Antibody Fv against a RovC-like DNA-binding domain protein

The target is a T6SS transcription factor RovC-like DNA binding domain-containing protein from Mesorhizobium.

Target sequence: MEDRLLQPAVVDEVPWAESLTAYDNEHFRIYLRLIDACADNAGEEEMAQAILGIDPAQEPARARKAVRSHLARAHWLVTSGYKELFSLKKTKRRRLL

Starting design (HC is the heavy chain, LC the light chain, each numbered sequentially): VH: EVHLVESGGALVKPGGSLKLSCAASGFNIEEGRLSWVRQTPDKRLEWVATIIYVLELIYYPDSVKGQFTISRDNAKNTLYLQMSSLKSEDTAMYYCSIEDVDDDDYWGQGTSVTVSS VL: DVLMTQTPLSLPVSLGDQASISCKSSQSLSRPYRPDYLEWYLQKPGQSPKLLVYKASNRASGVPDRFSGSGSGTDFTLKISRVEAEDLGTYYCFQLSHTSYAFGGGTKLEIK

A model of the two together, with the target as the first chain:
């Protein structure tokens, strides 16, 4: 942890599922930071650098892909995915068999 | 059964302040996406604030940012809209609305705000 | 900001007609791997708005199947296959794909 705050490694393309994934649980703060930055009219390069830790000058295609992928997932979280947080609390597992 | 009741609308002078309430019953306001939406006299609808409690997110359109504040009291199951520096263009019927986790929506009947000299 | 433009502003119909209402956004509502977050509301006279369609094409609970939403990107349509008296009122589209949420200007569905 020598040069950075703890933050999880980011992939170029967020794993997509219709429900919350393990990746989502590990990257929740990144999604919320992206939503806040987008609400403040931040650009993709600014979000890539400041939030994802990808230098857009050195890796422009990666920065664009990763920002768009994570932002799409973040928007899904604030419109749909957040609802699963209540479903997980309400659902009691039934034993099968 | 879900019911939303807005209150606190009044006639106020320009520059004034007003706090609107939305009391919810049959629904826990900690769940879902809660919003204030206003309808101006020309029947246009304008979104003015949203809170998603579980995500600790609050956001506003630029037109009211810094002027309106959405808040809640979970113990009273009540949503609030604090409005300041009111202008004639803030004259509208103010609705609270909720989208619950089952994708159902609920709206109150509205409370009327008039900003006039 | 995202501008939502509805056409027509007024749509006179006879009962039993098919009706079609357009909503166009100034920016694409599409992003990879997620639905277009476009909703349709009906406000009947003297009532508050009520959700008809969410995610562009999903009917809300209790909404008759004569209502259908379609479209993607910048162009969206609400169709009513056979207009009934209870369908009269003003229809609004609403986008929540961008954090600056916005309504369309409304389309009044009324009897000829």
């Amino acid at each position: 942890m020598e040069d950075r705050l703890l933050q999880p490694a980011v992939v170029d393309e967020v794993p997509w599922a219709e429900s919350l994934t393990a990746y989502d649980n590990e990257h929740f703060r990144i999604y919320l930071r992206l939503i806040d930055a987008c609400a403040d009219n931040a650009g993709e390069e600014e979000m890539a650098q400041a939030i994802l830790g990808i230098d857009p000058a050195q890796e422009p295609a990666r920065a664009r892909k990763a920002v768009r992928s994570h932002l799409a997932r973040a928007h899904w979280l604030v419109t749909s995915g957040y609802k699963e947080l209540f479903s997980l609390k309400k659902t009691k597992r039934r034993r099968l068999l | 059964e879900v019911h939303l009741v807005e209150s606190g609308g009044a006639l106020v002078k320009p520059g004034g302040s007003l706090k609107l309430s939305c009391a919810a019953s049959g629904f826990n306001i900690e769940e879902g996406r809660l919003s204030w939406v206003r309808q101006t006299p020309d029947k246009r609808l304008e979104w003015v604030a949203t809170i998603i409690y579980v995500l600790e997110l609050i956001y506003y359109p630029d037109s009211v940012k810094g002027q309106f504040t959405i808040s809640r009291d979970n113990a009273k199951n009540t949503l609030y809209l604090q409005m300041s520096s009111l202008k004639s263009e803030d004259t509208a019927m103010y609705y609270c609305s909720i989208e619950d986790v089952d994708d159902d929506d609920y709206w109150g009947q509205g409370t009327s705000v008039t900003v006039s000299s | 900001d995202v501008l939502m433009t509805q056409t027509p502003l007024s749509l006179p119909v006879s009962l039993g007609d098919q009706a079609s209402i357009s909503c166009k956004s100034s920016q694409s509502l599409s992003r990879p791997y997620r639905p277009d977050y476009l909703e349709w509301y009906l406000q009947k006279p003297g009532q508050s708005p009520k959700l008809l369609v969410y995610k562009a094409s999903n009917r809300a609970s209790g909404v008759p199947d004569r209502f259908s939403g379609s479209g993607s990107g910048t162009d969206f349509t609400l169709k009513i296959s056979r207009v009934e008296a209870e369908d009269l009122g003003t229809y609004y589209c609403f986008q929540l794909s961008h954090t600056s949420y916005a309504f369309g200007g409304g389309t009044k569905l009324e009897i000829k």

All structures and binding outcomes described here were computed; none was measured in an experiment.

1. Trial 1 paired two mutations, HC E31->D in CDR1 and LC Y37->Q in CDR1. HC E31 packed against target F86 and formed a salt bridge with target K90. LC Y37 packed on target W76 and T79 and hydrogen-bonded to T79 and S80. The pair was predicted to be deleterious, so the starting design remained the working design. The model did not settle on a reliable placement, so no new contacts can be read. One possible reason is that glutamine is too polar for a place beside W76, but the two mutations were not separated.

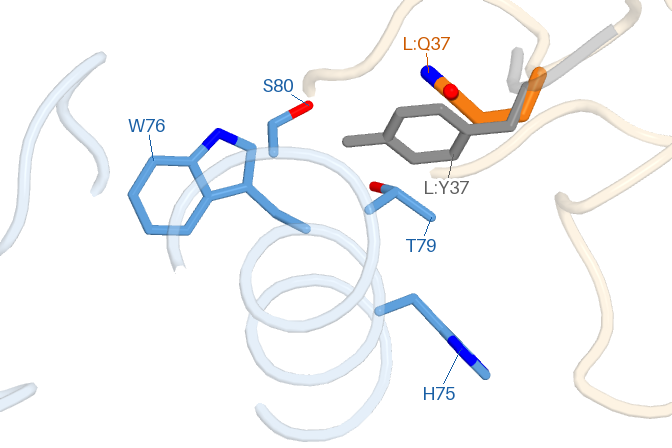
Close-up of LC Y37->Q, with the old side chain in gray, the new one in orange and target residues H75, W76, T79 and S80 in blue. These views use one predicted model apiece and draw its polar contacts as dashes; a bond that most other predictions lack is treated as absent in the text.

2. Trial 2 made a single mutation in LC CDR3, T99->P. The threonine packed on target I35 and A39. Computed binding went up, and the proline was carried forward into the working design. P99 touched I35, C38, A39 and H75. Elsewhere, HC Y59 packed on I35 and HC K65 formed a salt bridge with target D36, while HC D62 came near D40, a residue of the same charge. Some contacts were lost, including a backbone hydrogen bond from HC R33 to target Y82. The nonpolar proline probably suits this largely nonpolar patch better than threonine did.

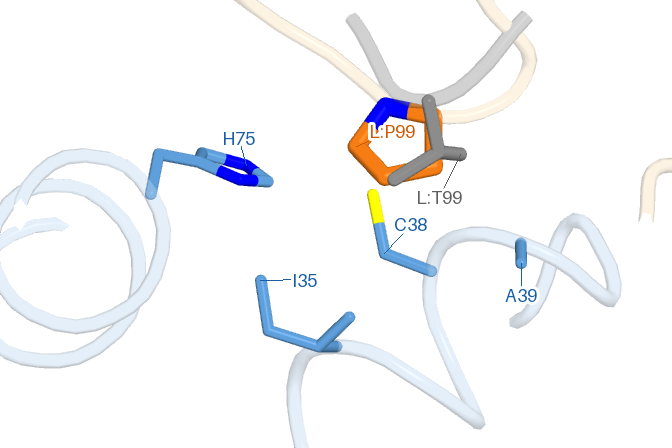
Close-up of LC T99->P with target residues I35, C38, A39 and H75.

3. Trial 3 tested HC V54->Y in CDR2. V54 packed on target Y82, L85 and F86, a greasy, aromatic part of the surface. The mutation was predicted to be strongly deleterious, and the working design kept its valine. No dependable pose came out of the modelling, so the tyrosine's contacts are unknown. Tyrosine is much larger than valine, and its bulk may not fit where the small side chain sat.

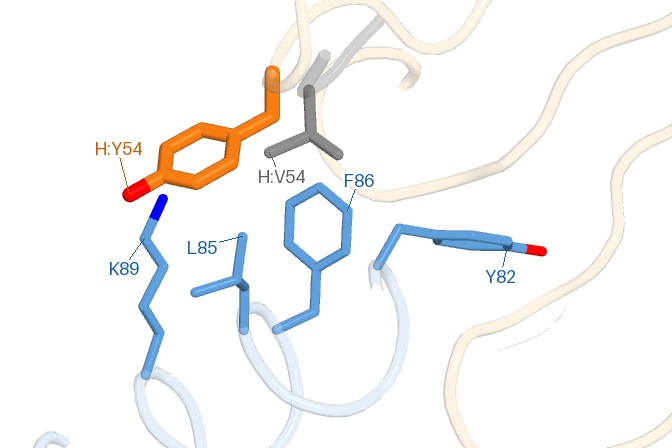
Close-up of HC V54->Y with target residues Y82, L85, F86 and K89.

4. Trial 4 changed LC L96->W in CDR3. The leucine packed on target T79. Computed binding went down by a large margin, and the leucine stayed. Here too the variant's placement was too uncertain to give contacts. Size is again the likeliest problem, since tryptophan is far bulkier than leucine.

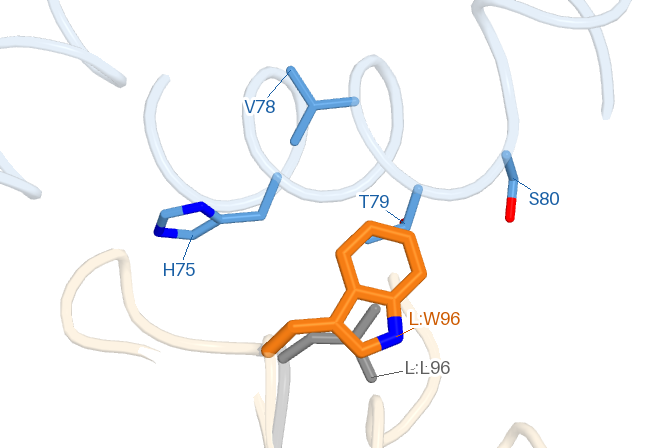
Close-up of LC L96->W, laid onto the earlier design's pose, with target residues H75, V78, T79 and S80.

5. Trial 5 combined HC I52->L in CDR2 with LC Y33->A in CDR1. I52 packed on target V78 and Y82, and Y33 packed on target W16. Together they were predicted to be highly deleterious, and neither was kept. The model gave no trustworthy arrangement of the new side chains. Leucine has the same size and greasiness as isoleucine and differs only in shape, whereas alanine removes a whole aromatic ring. The result does not show which change did the damage.

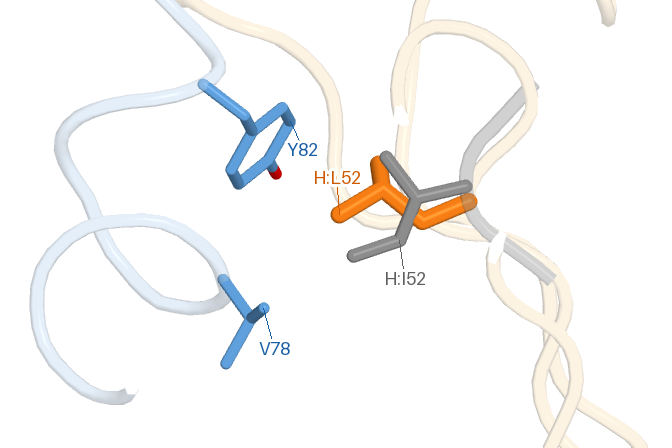
Close-up of HC I52->L with target residues V78 and Y82.

6. Trial 6 introduced LC R34->M in CDR1 and LC S100->P in CDR3. R34 packed on target W16, while S100 made only marginal contact with target C38. The pair was predicted to be beneficial, and both mutations joined the working design. M34 reached W16, A72, H75 and W76, and P100 packed on A39. An uncharged, greasy methionine probably sits more comfortably among these aromatic residues than arginine, although the share of the gain due to each mutation is unknown.

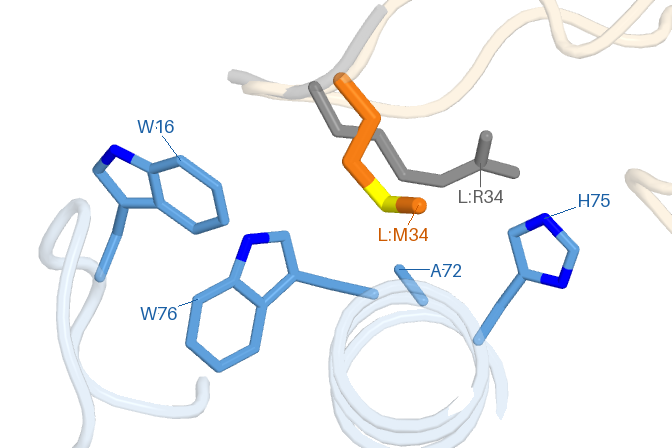
Close-up of LC R34->M with target residues W16, A72, H75 and W76.

7. Trial 7 put together HC R33->V in CDR1 and LC S97->G in CDR3. R33 packed on target Y82. S97 contributed a hydrogen bond to target H75 from its backbone rather than its side chain. A large drop in computed binding followed, and the working design was left unchanged. With no reliable pose, it is unclear whether either contact survived. Valine is shorter than arginine and uncharged, so it may have covered Y82 less well, but the glycine could equally have contributed.

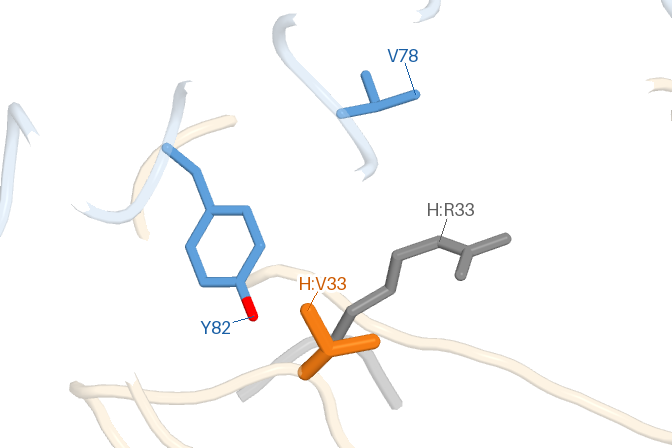
Close-up of HC R33->V with target residues V78 and Y82.

8. Trial 8 altered two positions in LC CDR1, R31->H and Y37->M. R31 packed on target A72. Y37 packed on target T79 and hydrogen-bonded to T79 and S80. The pair was predicted to be strongly beneficial, and both mutations were carried forward. H31 packed on A72 and H75, while M37 kept its packing on T79 without the hydrogen bonds. LC D1 gained a backbone hydrogen bond to target N41, and LC H98 now packed on H75. A backbone-to-backbone hydrogen bond between HC D62 and target A39 disappeared. Swapping arginine's full charge for an aromatic histidine may have helped beside H75, but the two mutations were never tested apart.

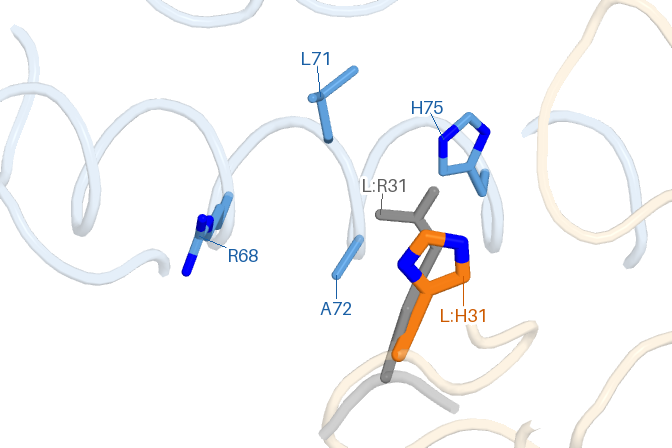
Close-up of LC R31->H with target residues R68, L71, A72 and H75.

9. Trial 9 replaced the proline at LC position 100 in CDR3, P100->L. P100 packed on target A39 and N41. The mutation was predicted to be very deleterious, so the proline stayed. L100 nevertheless touched the same two residues. Around it, HC Y59 gained packing on A39 and LC P99 gained packing on H75, while LC H98 lost its own contact with H75. These small exchanges do not explain so large a fall.

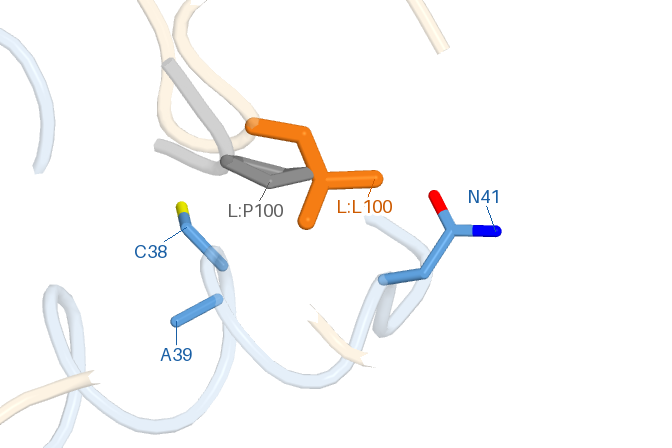
Close-up of LC P100->L with target residues C38, A39 and N41.

10. Trial 10 returned to HC position 52 with I52->F alone. The isoleucine was packed on target V78 and Y82. Computed binding went down sharply, and I52 was retained. The predicted pose was not dependable enough to show what the phenylalanine touched. Its larger aromatic ring may be too big for the space between binder and target.

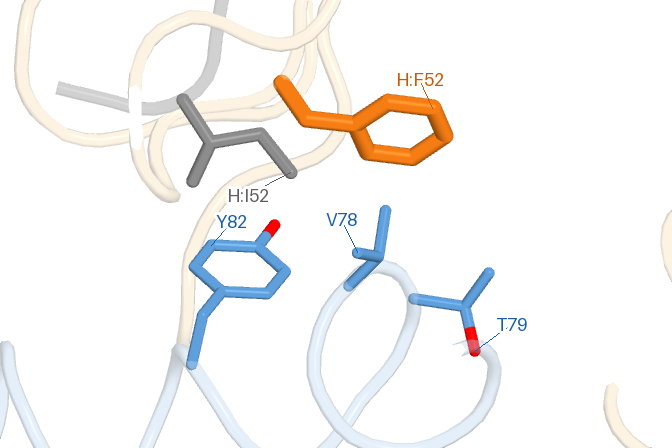
Close-up of HC I52->F with target residues V78, T79 and Y82.

11. Trial 11 joined LC Y33->N in CDR1 and LC P99->L in CDR3. Y33 packed on target W16, and P99 on target C38 and A39. The pair was predicted to be neutral, and the working design was not updated. N33 still packed on W16, and L99 spread over I35, C38, A39 and H75. HC L57 gained packing on V78, but the salt bridge from HC K65 to D36 and the hydrogen bonds from LC D1 to N41 were lost. Gains and losses may have cancelled out. Leucine, like proline, is nonpolar, in keeping with the patch around position 99.

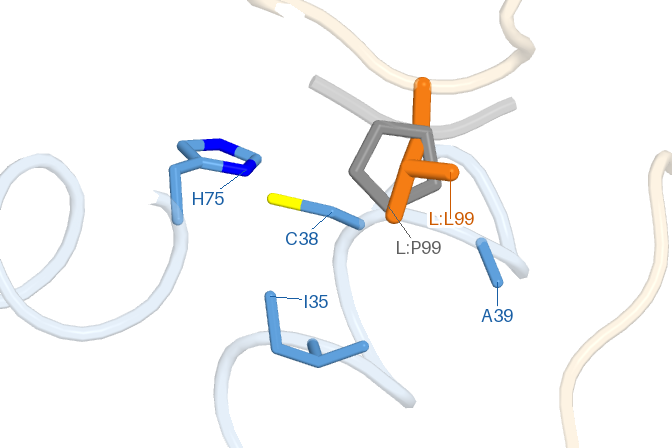
Close-up of LC P99->L with target residues I35, C38, A39 and H75.

12. Trial 12 mutated neighbors in LC CDR1, Y33->G and M34->R. Y33 packed on target W16, and M34 on target H75 and W76. This combination was predicted to be deleterious, and the working design stood. G33 made a backbone hydrogen bond to W16, and R34 packed on W16, H75 and W76. LC P99 gained packing on H75, but the contacts of LC H31 and S97 with H75 were lost, as was the backbone hydrogen bond from LC D1 to N41. Restoring a charge at position 34 may have been unfavorable beside the aromatic residues, though the glycine could also be responsible.

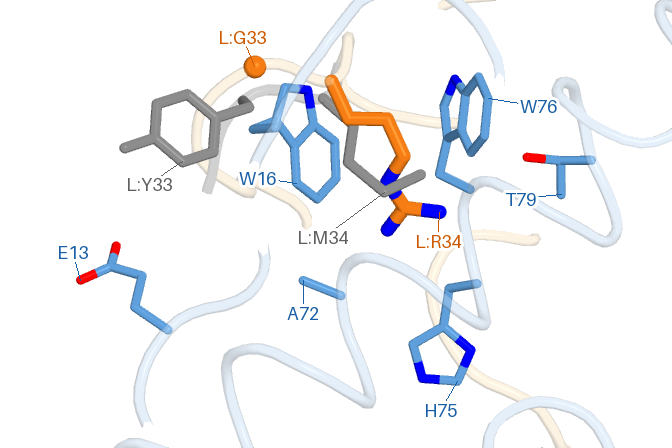
Close-up of LC M34->R and Y33->G with target residues E13, W16, A72, H75, W76 and T79.

13. Trial 13 tried HC G32->N in CDR1 with HC L55->W in CDR2. G32 sat at the edge of target Y82, making little contact, and L55 packed on target L32, L77 and Y82. Computed binding went down, and both original residues were kept. N32 remained at the margin of Y82. W55 packed on F28, L77 and Y82 but no longer on L32. HC V54 lost its packing on Y82, and HC V101 its packing on F86. The bulk of tryptophan may have disturbed its neighbors, although the asparagine was changed at the same time.

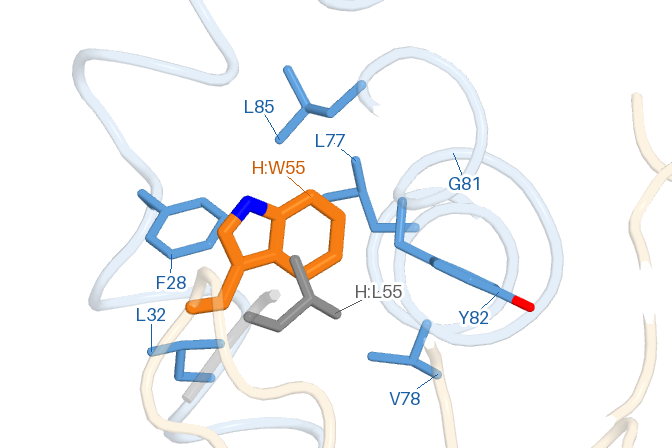
Close-up of HC L55->W with target residues F28, L32, L77, V78, G81, Y82 and L85.

14. Trial 14 combined HC E31->G in CDR1 with LC P32->E in CDR1. E31 packed on target F86, and P32 on target A72. The pair was predicted to make no real difference, and neither mutation was adopted. G31 only grazed Y82 and F86, while E32 lay near target E13, which carries the same negative charge. The salt bridge from HC E99 to K83 was lost, along with the packing of HC V101 on K83 and F86. The contacts alone would suggest a loss, so they do not account for the flat result.

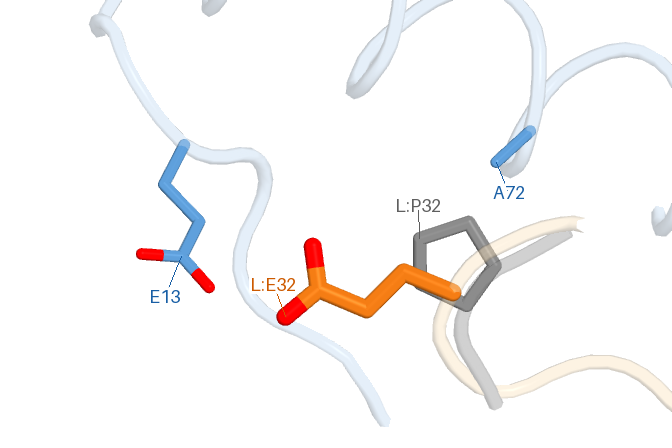
Close-up of LC P32->E with target residues E13 and A72.

15. Trial 15 examined HC V101->L in CDR3. The valine packed on target K83 and F86. Computed binding was essentially unchanged, and the valine remained. L101 packed on the same two residues, which fits a swap between two nonpolar side chains of similar character.

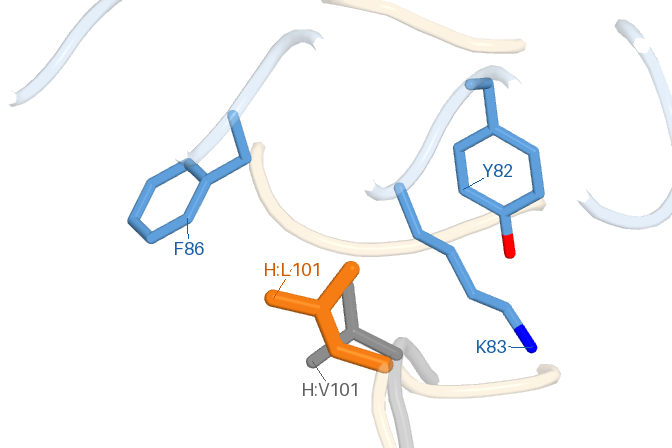
Close-up of HC V101->L with target residues Y82, K83 and F86.

16. Trial 16 matched HC L55->R in CDR2 with LC Y33->F in CDR1. L55 packed on target L32, L77 and Y82, and Y33 on target W16. The outcome was predicted to be severely deleterious, and the working design did not change. R55 kept none of the leucine's contacts and packed only on F28, whereas F33 touched both E13 and W16. HC V54 lost its packing on Y82, HC K65 its packing on D40, and LC H98 its packing on H75, while LC P99 gained packing on H75. A charged arginine is probably a poor replacement for leucine on this greasy surface, though the phenylalanine's share is unresolved.

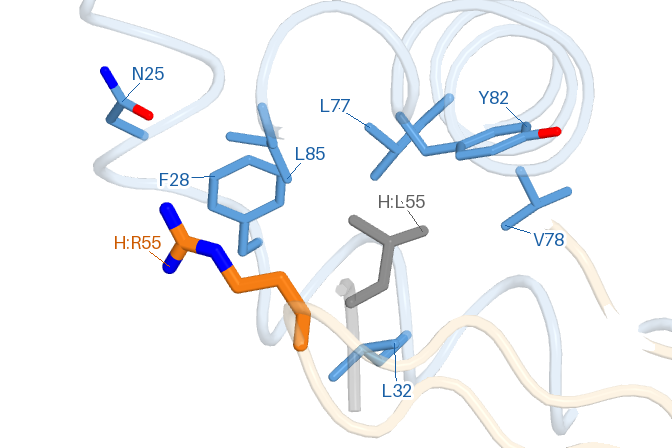
Close-up of HC L55->R with target residues N25, F28, L32, L77, V78, Y82 and L85.

The best design overall was the working design reached in trial 8. It carries LC R31->H, R34->M, Y37->M, T99->P and S100->P, and is predicted to bind far better than the starting design.

Final design: VH: EVHLVESGGALVKPGGSLKLSCAASGFNIEEGRLSWVRQTPDKRLEWVATIIYVLELIYYPDSVKGQFTISRDNAKNTLYLQMSSLKSEDTAMYYCSIEDVDDDDYWGQGTSVTVSS VL: DVLMTQTPLSLPVSLGDQASISCKSSQSLSHPYMPDMLEWYLQKPGQSPKLLVYKASNRASGVPDRFSGSGSGTDFTLKISRVEAEDLGTYYCFQLSHPPYAFGGGTKLEIK

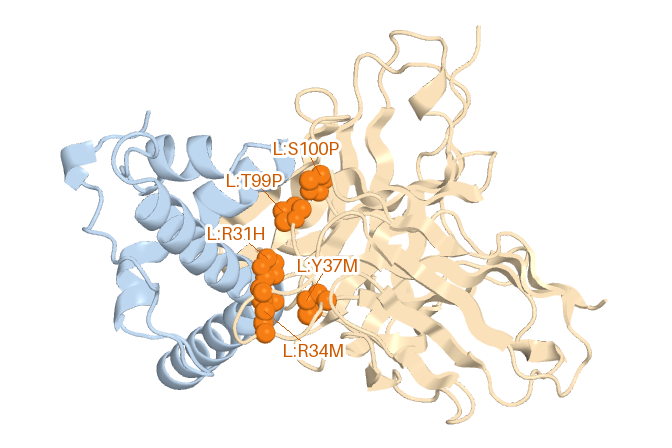
The whole final complex, with the target in pale blue, the binder in pale orange and the side chains that differ from the start shown as orange spheres.

What this target wants from a binder

The predictions favor a compact, greasy HC CDR2 against target L32, L77, V78, Y82, L85 and F86. I52 and V54 are best left alone: phenylalanine at 52 and tyrosine at 54 each brought a large computed loss on their own. At position 55 the predictions favor leucine over tryptophan or arginine, with the caution that both were tested alongside other mutations. HC position 101 accepts either valine or leucine next to K83 and F86.

On the LC side, the predictions favor uncharged side chains in CDR1 near W16, A72, H75, W76 and T79. Methionine at 34 and 37 and histidine at 31 all arrived in beneficial pairs, so their separate values are unknown. Position 33 is unclear, because every mutation there had a partner and the outcomes ranged from neutral to strongly deleterious. In CDR3, proline at 99 was beneficial by itself, and leucine there was tolerated in a neutral pair. Proline at 100 should stay, since leucine was costly even with the same contacts. Leucine at 96 should not be enlarged to tryptophan.

Charge can help at the edges, where HC E99 and D103 are modelled in salt bridges with target K83, and HC K65 with D36 and D40. None of these three was mutated, and the E99 and K65 bridges to K83 and D36 each vanished in a neutral trial, so their worth is uncertain. Overall, the predictions advise against adding bulk or charge to the greasy center, and against judging a mutation by its contacts alone.